Substitutions in an antibody Fv against a DUF3768 domain-containing protein

The target is a DUF3768 domain-containing protein from Alphaproteobacteria.

Target sequence: MSPRLTIAELNDNFRKAFAPGTVVATRGVMALPEKVRERIVRKVRSFDDFTPDNDPHGEHDFGMIRDPDAGNIFWKIDYYDLDCEMGSPDPSDAAVTRRVLTIMLASEY

Starting Fv, with heavy (HC) and light (LC) chains each numbered sequentially: VH: QVQLVQSGAEVKKPGSSVKVSCKASGGNSPNYVTSWVRQAPGQGLEYLGEVAFYYEHANYNKKFKGRVTITADKSTSTAYMELSSLRSEDTAVYYCARGFMLGINLLGPLKYWGQGTMVTVSS VL: DVVMTQSPLSLPVTLGQPASISCRSSQSLWDFFGNTFLNWFQQRPGQSPRRLIYKDSNYYSGVPDRFSGSGSGTDFTLKISRVEAEDVGVYYCMQALKDTLTFGQGTKLEIK

Co-folded model of the target and the binder:
């Protein structure tokens, strides 16, 4: 039998591949020049700076990156049911969870 | 689980107005968006506009600008679409449909549909 | 406004055979992140439309396994692997990327 993936592993896989799940950005992020947005995406995909202070539950569902042109950027993963009406009944079960990754300026959080 | 129930059929004269209601039951969410879509006999689907329930912000198809008003009443979970200056080509079935806004993004458009309201414009 | 063009507009199919419906948009429905903002709807005779759950992350909820969607940017396809009598109706694609939602003209699927 194969071990089930943890919530953190599911979140890491989604953040790195932008799938399965939905990736969105706020208006402020979408207004940035394309090269700046591309750089931000690379930093989000490669993010690994989880600490007890910024990730107290060990889920790997939130982080901050810094960009010389855009300043501080937050990313977060939220867990919805498949219909996106309410929270997932079980975030550790990908078959009943729709993950949404949001990338935003810190000022928009 | 969400059910959208629309008001009954209407027969109207050219130049008048019609107001169609769409009441939601089953569930409440601050993130609901209610859209209005019409279908003339034998024709395709045409978007009229939408309202975000809890922000009371409406968006309209420019084709209908000045003739359509879409509103929402949060206390009764009811959306309204009013079309003025009716013409014979406005004869159609008018549908309400509900979707969801996640955060600041609309990700689940037109998931639930009402039964439709036939509006007939004739002299 | 984004123009959605469907092909064919009339699709007679023999029961048990595959069917394929194309939809083309006048501009890309990809966003920067690779999300696709295209939806498919089915309207059976005399009924309200219903959404065929598109798969942002490749989930098809509430739709028989014989339905599948594919596509990129501007070109999208809805396939039915084996048409059944209950599949008769009109199919619409719709874009939800821009503020004004726009539909294709519809494809009428009939059993011949």
């Amino acid at each position: 039998m194969s071990p089930r993936l943890t919530i953190a592993e599911l979140n890491d896989n989604f953040r790195k591949a932008f799938a399965p799940g939905t990736v969105v950005a706020t208006r402020g992020v979408m207004a940035l020049p394309e090269k700046v947005r591309e750089r931000i995406v690379r930093k989000v995909r490669s993010f690994d700076d989880f600490t007890p202070d910024n990730d107290p539950h060990g889920e790997h569902d939130f982080g901050m990156i810094r960009d010389p042109d855009a300043g501080n950027i937050f990313w977060k993963i939220d867990y919805y049911d498949l219909d996106c009406e309410m929270g997932s009944p079980d975030p550790s079960d990908a078959a009943v969870t729709r993950r949404v990754l949001t990338i935003m300026l810190a000022s928009e959080y | 689980q969400v059910q959208l129930v629309q008001s009954g059929a209407e027969v109207k004269k050219p130049g008048s107005s019609v107001k169609v209601s769409c009441k939601a039951s089953g569930g409440n969410s601050p993130n609901y968006v209610t859209s209005w879509v019409r279908q003339a006999p034998g024709q395709g689907l045409e978007y009229l506009g939408e309202v975000a329930f809890y922000y009371e912000h409406a968006n309209y198809n420019k084709k209908f600008k000045g003739r359509v008003t879409i509103t929402a009443d949060k206390s009764t979970s009811t959306a309204y679409m009013e079309l003025s200056s009716l013409r014979s080509e406005d004869t159609a079935v008018y549908y309400c449909a509900r979707g969801f806004m996640l955060g600041i993004n609309l990700l689940g458009p037109l998931k639930y549909w009402g039964q439709g309201t036939m509006v007939t414009v004739s002299s | 406004d984004v123009v959605m063009t469907q092909s064919p507009l009339s699709l007679p199919v023999t029961l048990g055979q595959p069917a394929s419906i194309s939809c083309r948009s006048s501009q890309s429905l990809w966003d920067f992140f690779g999300n696709t903002f295209l939806n498919w709807f089915q309207q059976r005779p005399g009924q309200s439309p219903r959404r065929l759950i598109y798969k942002d992350s490749n989930y098809y909820s509430g739709v028989p396994d014989r339905f599948s969607g594919s596509g990129s940017g501007t070109d999208f396809t809805l396939k039915i692997s084996r048409v059944e009598a209950e599949d008769v109706g009109v199919y619409y694609c719709m874009q939800a990327l821009k503020d004004t939602l726009t539909f294709g003209q519809g494809t009428k699927l009939e059993i011949k």

All structures and binding effects here are inferred by computation, not measured.

Step 1. Does HC Phe100→Asn with HC Asn105→Trp make this binder stickier to the target?

Prediction: No, less sticky. In the starting design, HC Phe100 rests against target Glu85 and HC Asn105 against target Val24. The variant cannot be placed reliably on the target, so either the lost ring or the added bulk could be responsible. The starting design remains the parent sequence.

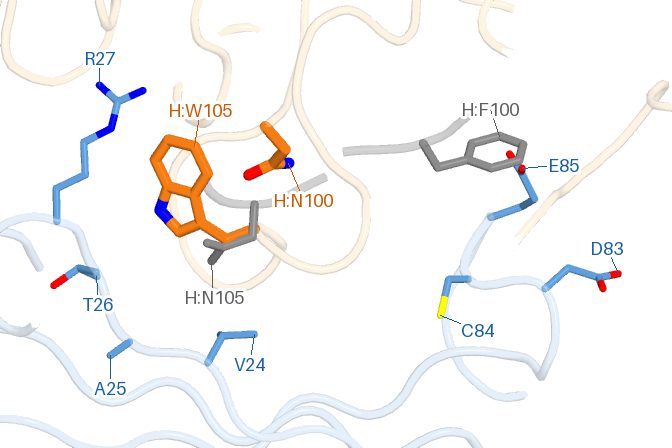
HC Phe100→Asn and HC Asn105→Trp near target Val24 and Glu85, with old side chains gray, new ones orange and target residues blue. Here and below, any dashes link polar atoms that lie close in one sampled model; only those that persist from model to model count as bonds in the text.

Step 2. Would the variant with LC Asp31→Lys and LC Phe32→Glu bind more weakly than the parent sequence, or more strongly?

Prediction: More weakly, most likely. LC Asp31 only grazes target Val23, but LC Phe32 lies against target Arg37, Glu38 and Val41. No dependable pose emerges for the variant, though replacing a ring on that helical surface with a charge is a plausible cost. Neither substitution is kept.

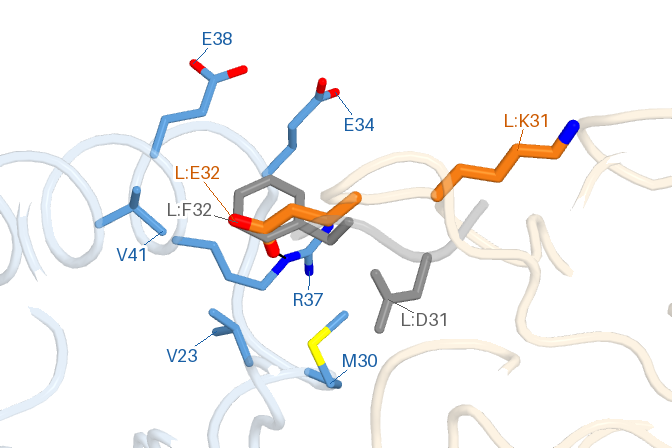
LC Asp31→Lys and LC Phe32→Glu near target Val23, Arg37, Glu38 and Val41.

Step 3. Does HC Leu102→Ile with LC Phe32→Trp leave binding better or worse than in the parent sequence?

Prediction: Neither; binding looks about equal. HC Ile102 keeps leucine's contact with target Tyr80 and adds Cys84 and Val100. LC Trp32 covers the same residues as phenylalanine, and LC Asp99 now meets target Arg27. The extra contacts bring no evident benefit, and the parent sequence stays.

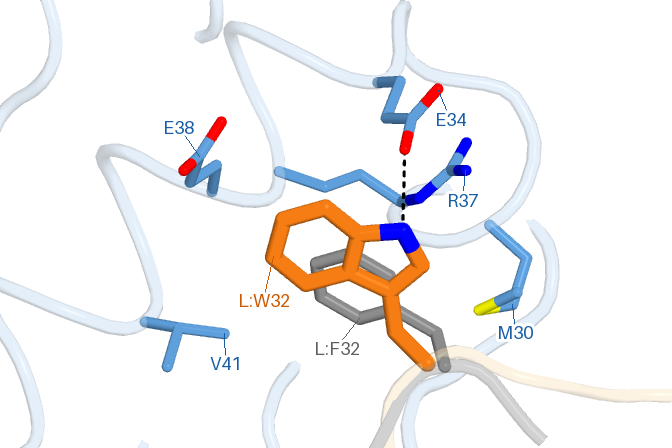
LC Phe32→Trp beside target Arg37, Glu38 and Val41.

Step 4. Would HC Leu107→Ala, LC Phe33→Lys and LC Asp56→Pro together give a stronger or a weaker candidate for binding?

Prediction: Weaker, it seems. HC Leu107 sits on target strand residues Thr22, Val24 and Val100. LC Phe33 nestles among target Phe18, Val23, Val24, Ala25, Met30, Val41 and Ile103, while LC Asp56 makes no lasting contact. The variant's pose is uncertain, but shortening one nonpolar side chain and charging another probably suits these surfaces poorly. All three are dropped.

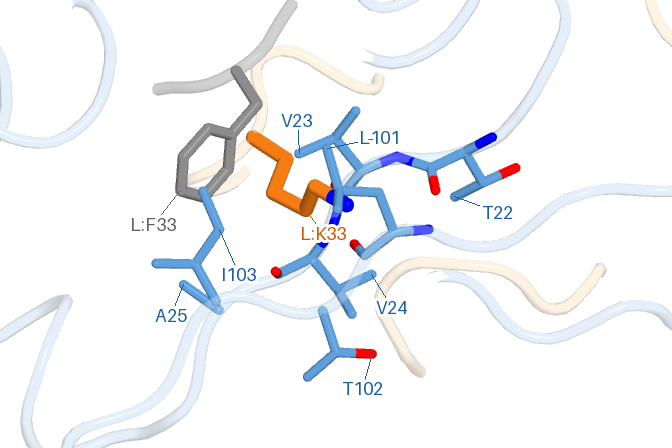
LC Phe33→Lys, overlaid on the parent's pose, near target Val23, Val24, Ala25 and Ile103.

Step 5. Claim: the variant with HC Ile104→Phe and LC Phe33→Asp binds about as well as the parent sequence. True or false?

Prediction: False; the variant binds worse. HC Ile104 touches target Thr26 in the parent, and LC Phe33 occupies the hydrophobic patch around target Val23. The new contacts cannot be assigned with confidence. Burying aspartate there would mean stripping water from a charge, although the larger HC residue may also matter. The parent sequence is unchanged.

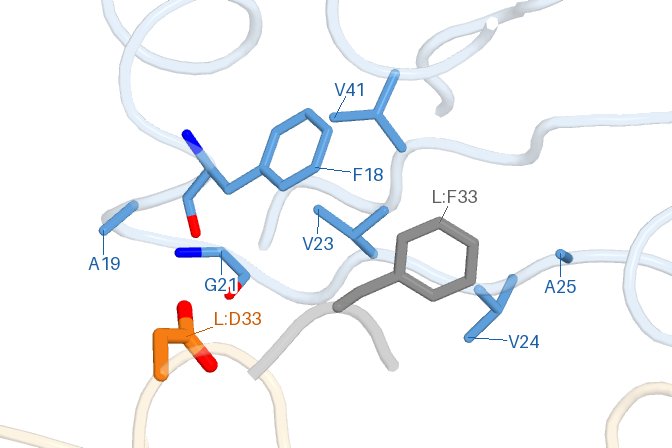
LC Phe33→Asp, overlaid on the parent's pose, near target Phe18, Val23 and Val41.

Step 6. What is the likely effect of HC Pro30→Arg with LC Phe33→Leu?

Prediction: Likely a gain in binding. LC Leu33 keeps target Val23, Val24 and Ala25 but gives up phenylalanine's other contacts, while neighboring LC Phe32 trades target Glu38 for Ala25. HC position 30 has no stable contact before or after. A smaller nonpolar side chain appears sufficient on this strand, but the contacts do not show which substitution brings the gain. Both enter the parent sequence.

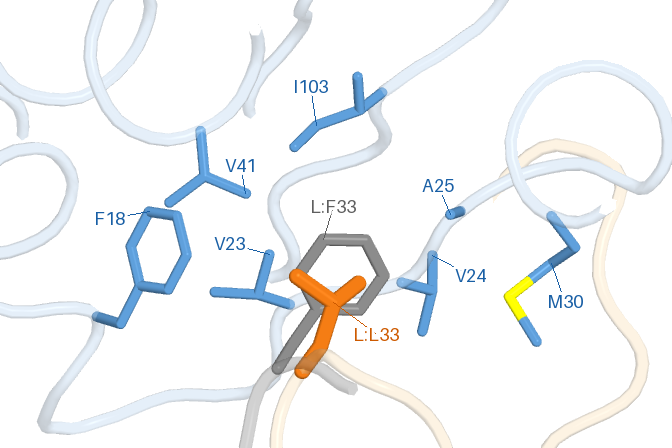
LC Phe33→Leu among target Phe18, Val23, Val24, Ala25 and Met30.

Step 7. Does HC Asn105→Tyr with LC Asn35→Tyr make the binder stickier?

Prediction: No, far less sticky. HC Asn105 lies against target Val24, and LC Asn35 hydrogen-bonds to the backbone of target Val23. The variant finds no convincing placement. Two large rings may crowd a strand that the small amides approach closely. Neither is carried forward.

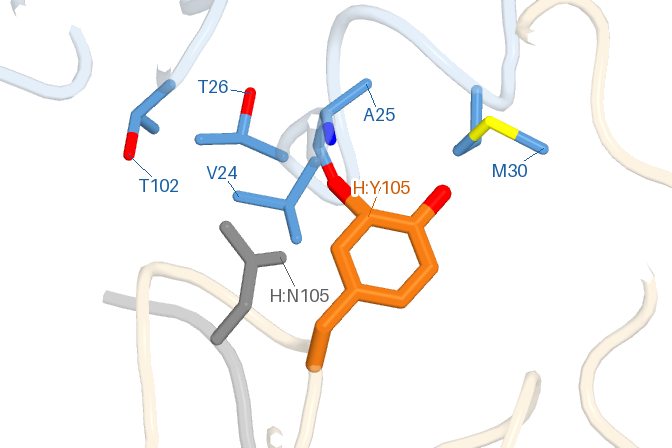
HC Asn105→Tyr near target Val24, Ala25 and Thr26.

Step 8. Would the variant with HC Asn31→Met and LC Asn35→Val bind more weakly than the parent sequence, or more strongly?

Prediction: Much more weakly, most likely. HC Asn31 contacts target Tyr80 in the parent, and a valine side chain cannot reproduce the bond from LC Asn35 to the target Val23 backbone. With no trustworthy pose, the cause is unsettled, but a second large setback involving LC Asn35 suggests that this bond matters. The parent sequence stands.

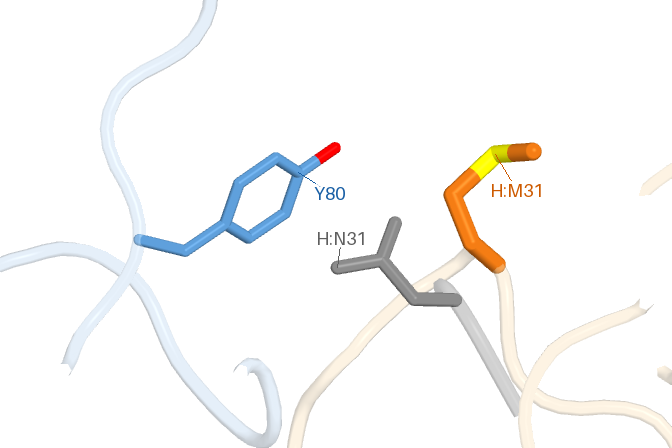
HC Asn31→Met, overlaid on the parent's pose, beside target Tyr80.

Step 9. Does HC Ser29→His with LC Phe32→Lys leave binding better or worse?

Prediction: Worse. HC position 29 exchanges a hydrogen bond to the target Glu85 backbone for packing against Tyr80 and Met86. LC position 32 leaves target Ala25, Met30, Arg37 and Val41 for a salt bridge with Glu34. The binder shifts, gaining contacts that include a bridge from HC Glu50 to target Arg27, while HC Leu102 loses target Tyr80 and Val100, and HC Ile104 loses target Thr26. The new charge pairs apparently cannot repay what is lost, and both substitutions are discarded.

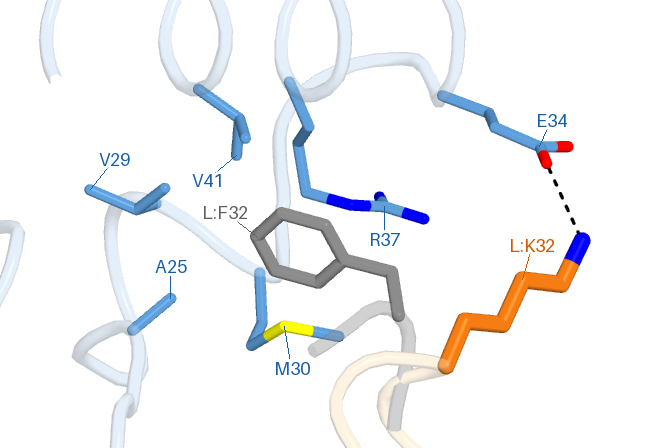
LC Phe32→Lys near target Met30, Glu34, Arg37 and Val41.

Step 10. Would HC Met101→Asp with HC Lys111→Asn give a stronger or a weaker candidate for binding?

Prediction: Neither; it seems equivalent. HC position 101 has no steady partner in either form, and HC Asn111 gives up lysine's salt bridges to target Asp83 and Glu85. The pose moves, bringing HC Ile104 and HC Leu106 onto target Val24 in place of HC Asn105. The bridges may be worth little, or the new packing may offset their loss. The parent sequence is retained.

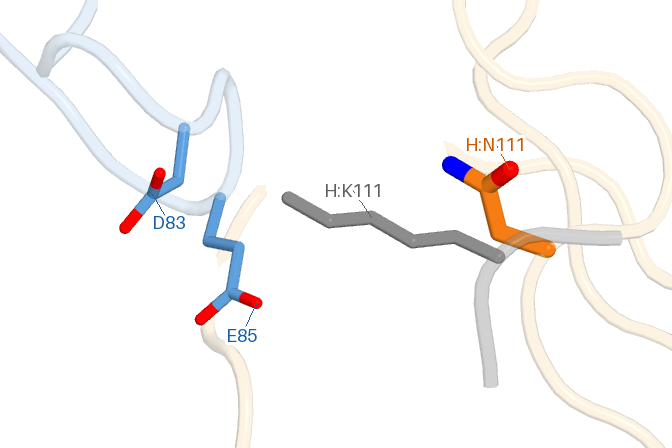
HC Lys111→Asn beside target Asp83 and Glu85.

Step 11. Claim: the variant with HC Asn105→Val and LC Phe32→Glu binds about as well as the parent sequence. True or false?

Prediction: False; the variant binds worse. HC Val105 keeps target Val24 and adds Thr26. LC Glu32 forms a salt bridge with target Arg37 but loses Ala25, Met30 and Val41. Either charge now looks like a poor exchange for the ring's nonpolar packing, though neither is tested alone. The substitutions are not kept.

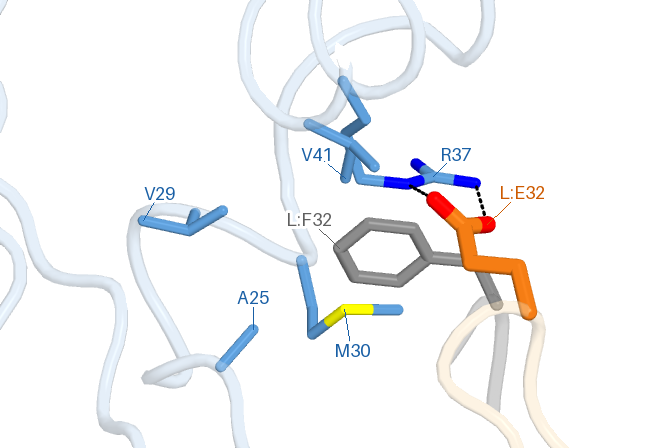
LC Phe32→Glu near target Ala25, Met30, Arg37 and Val41.

Step 12. What is the likely effect of combining HC Phe100→Leu, HC Gly108→Thr and LC Gly34→Leu?

Prediction: Likely a large loss in binding. HC Phe100 leans on target Cys84 in the parent, while neither glycine consistently touches the target. The variant has no reliable pose to explain the loss. Removing the ring or restricting a loop's backbone at a glycine could each contribute. The parent sequence stays.

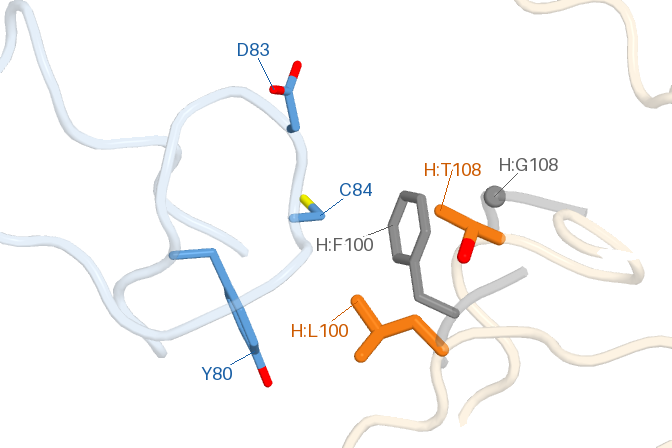
HC Phe100→Leu and HC Gly108→Thr with target Tyr80, Asp83 and Cys84.

Step 13. Do HC Asn28→Ser, HC Thr34→Ile and HC Gly108→Thr make the binder stickier?

Prediction: Yes, much stickier. None of the old residues holds a steady contact. Now HC Ser28 hydrogen-bonds to the target Glu85 backbone and HC Thr108 brushes target Arg98, while HC Ile34 has no regular partner. In the shifted pose, HC Arg98 replaces HC Lys111 in bridging to target Glu85, and HC Leu102 loses target Val100. Holding Glu85 by both backbone and side chain may explain the gain, though no single substitution can be credited. HC Thr108, also present in step 12, is evidently tolerated here. All three join the parent sequence.

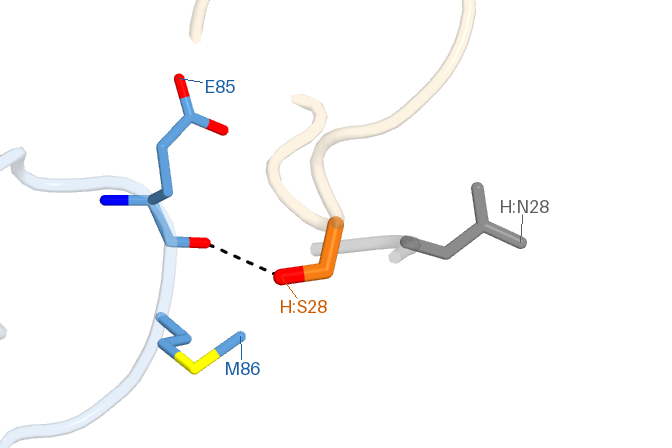
HC Asn28→Ser beside target Glu85 and Met86.

Step 14. Would the variant with HC Phe100→Leu, LC Phe32→Trp and LC Phe37→Asn bind more weakly than the parent sequence, or more strongly?

Prediction: Much more weakly, most likely. HC Leu100 still meets target Cys84, and LC Trp32 adds target Ala25 and Val29 to Met30, Arg37 and Val41. Further contacts appear elsewhere, so the interface does not explain the loss. LC position 37 has no persistent target contact in either form, but its ring might support the binder's own loops. None of the three is kept.

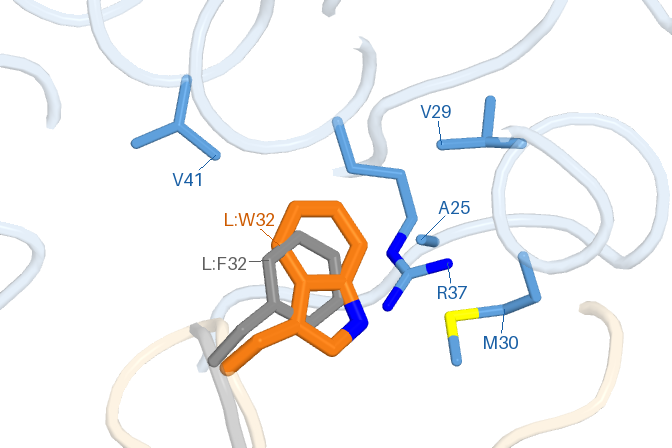
LC Phe32→Trp near target Ala25, Val29, Met30, Arg37 and Val41.

The best design is that of step 13, carrying HC Asn28→Ser, HC Pro30→Arg, HC Thr34→Ile, HC Gly108→Thr and LC Phe33→Leu. It is predicted to bind far better than the start, and its interface is modelled with moderate confidence.

Final sequence: VH: QVQLVQSGAEVKKPGSSVKVSCKASGGSSRNYVISWVRQAPGQGLEYLGEVAFYYEHANYNKKFKGRVTITADKSTSTAYMELSSLRSEDTAVYYCARGFMLGINLLTPLKYWGQGTMVTVSS VL: DVVMTQSPLSLPVTLGQPASISCRSSQSLWDFLGNTFLNWFQQRPGQSPRRLIYKDSNYYSGVPDRFSGSGSGTDFTLKISRVEAEDVGVYYCMQALKDTLTFGQGTKLEIK

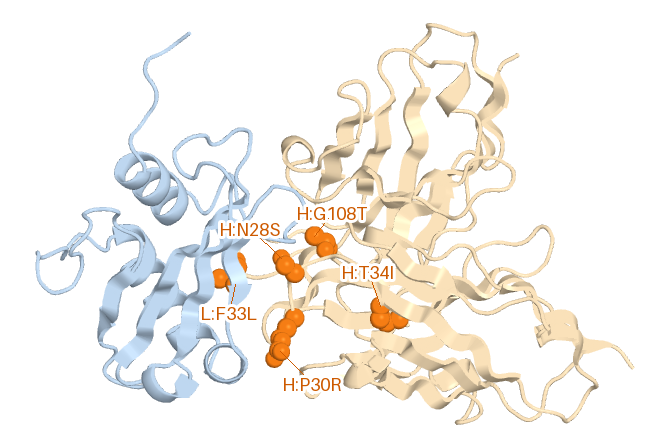
The final complex, with the target pale blue, the binder pale orange and side chains that differ from the start as orange spheres.

Against this target, the predictions favor nonpolar packing by LC Leu33 on the target's Val23 to Ala25 strand and an aromatic LC Phe32 on target Met30, Arg37 and Val41, with HC Leu107 on target Val100. They also favor small amides at LC Asn35 and HC Asn105, which bond to the target backbone at Val23 and Ala25. At the target's acidic loop, the favored arrangement has HC Ser28, HC Arg98 and HC Tyr112 around Glu85 and HC Phe100 on Cys84, while the bridge from HC Lys111 to Asp83 looks replaceable.

The predictions argue against charges at LC positions 32 and 33, large rings at HC position 105, and replacing LC Asn35 or HC Phe100. Each of these lessons is inferred from substitutions made in combination, and added contacts alone are no sign of better predicted binding.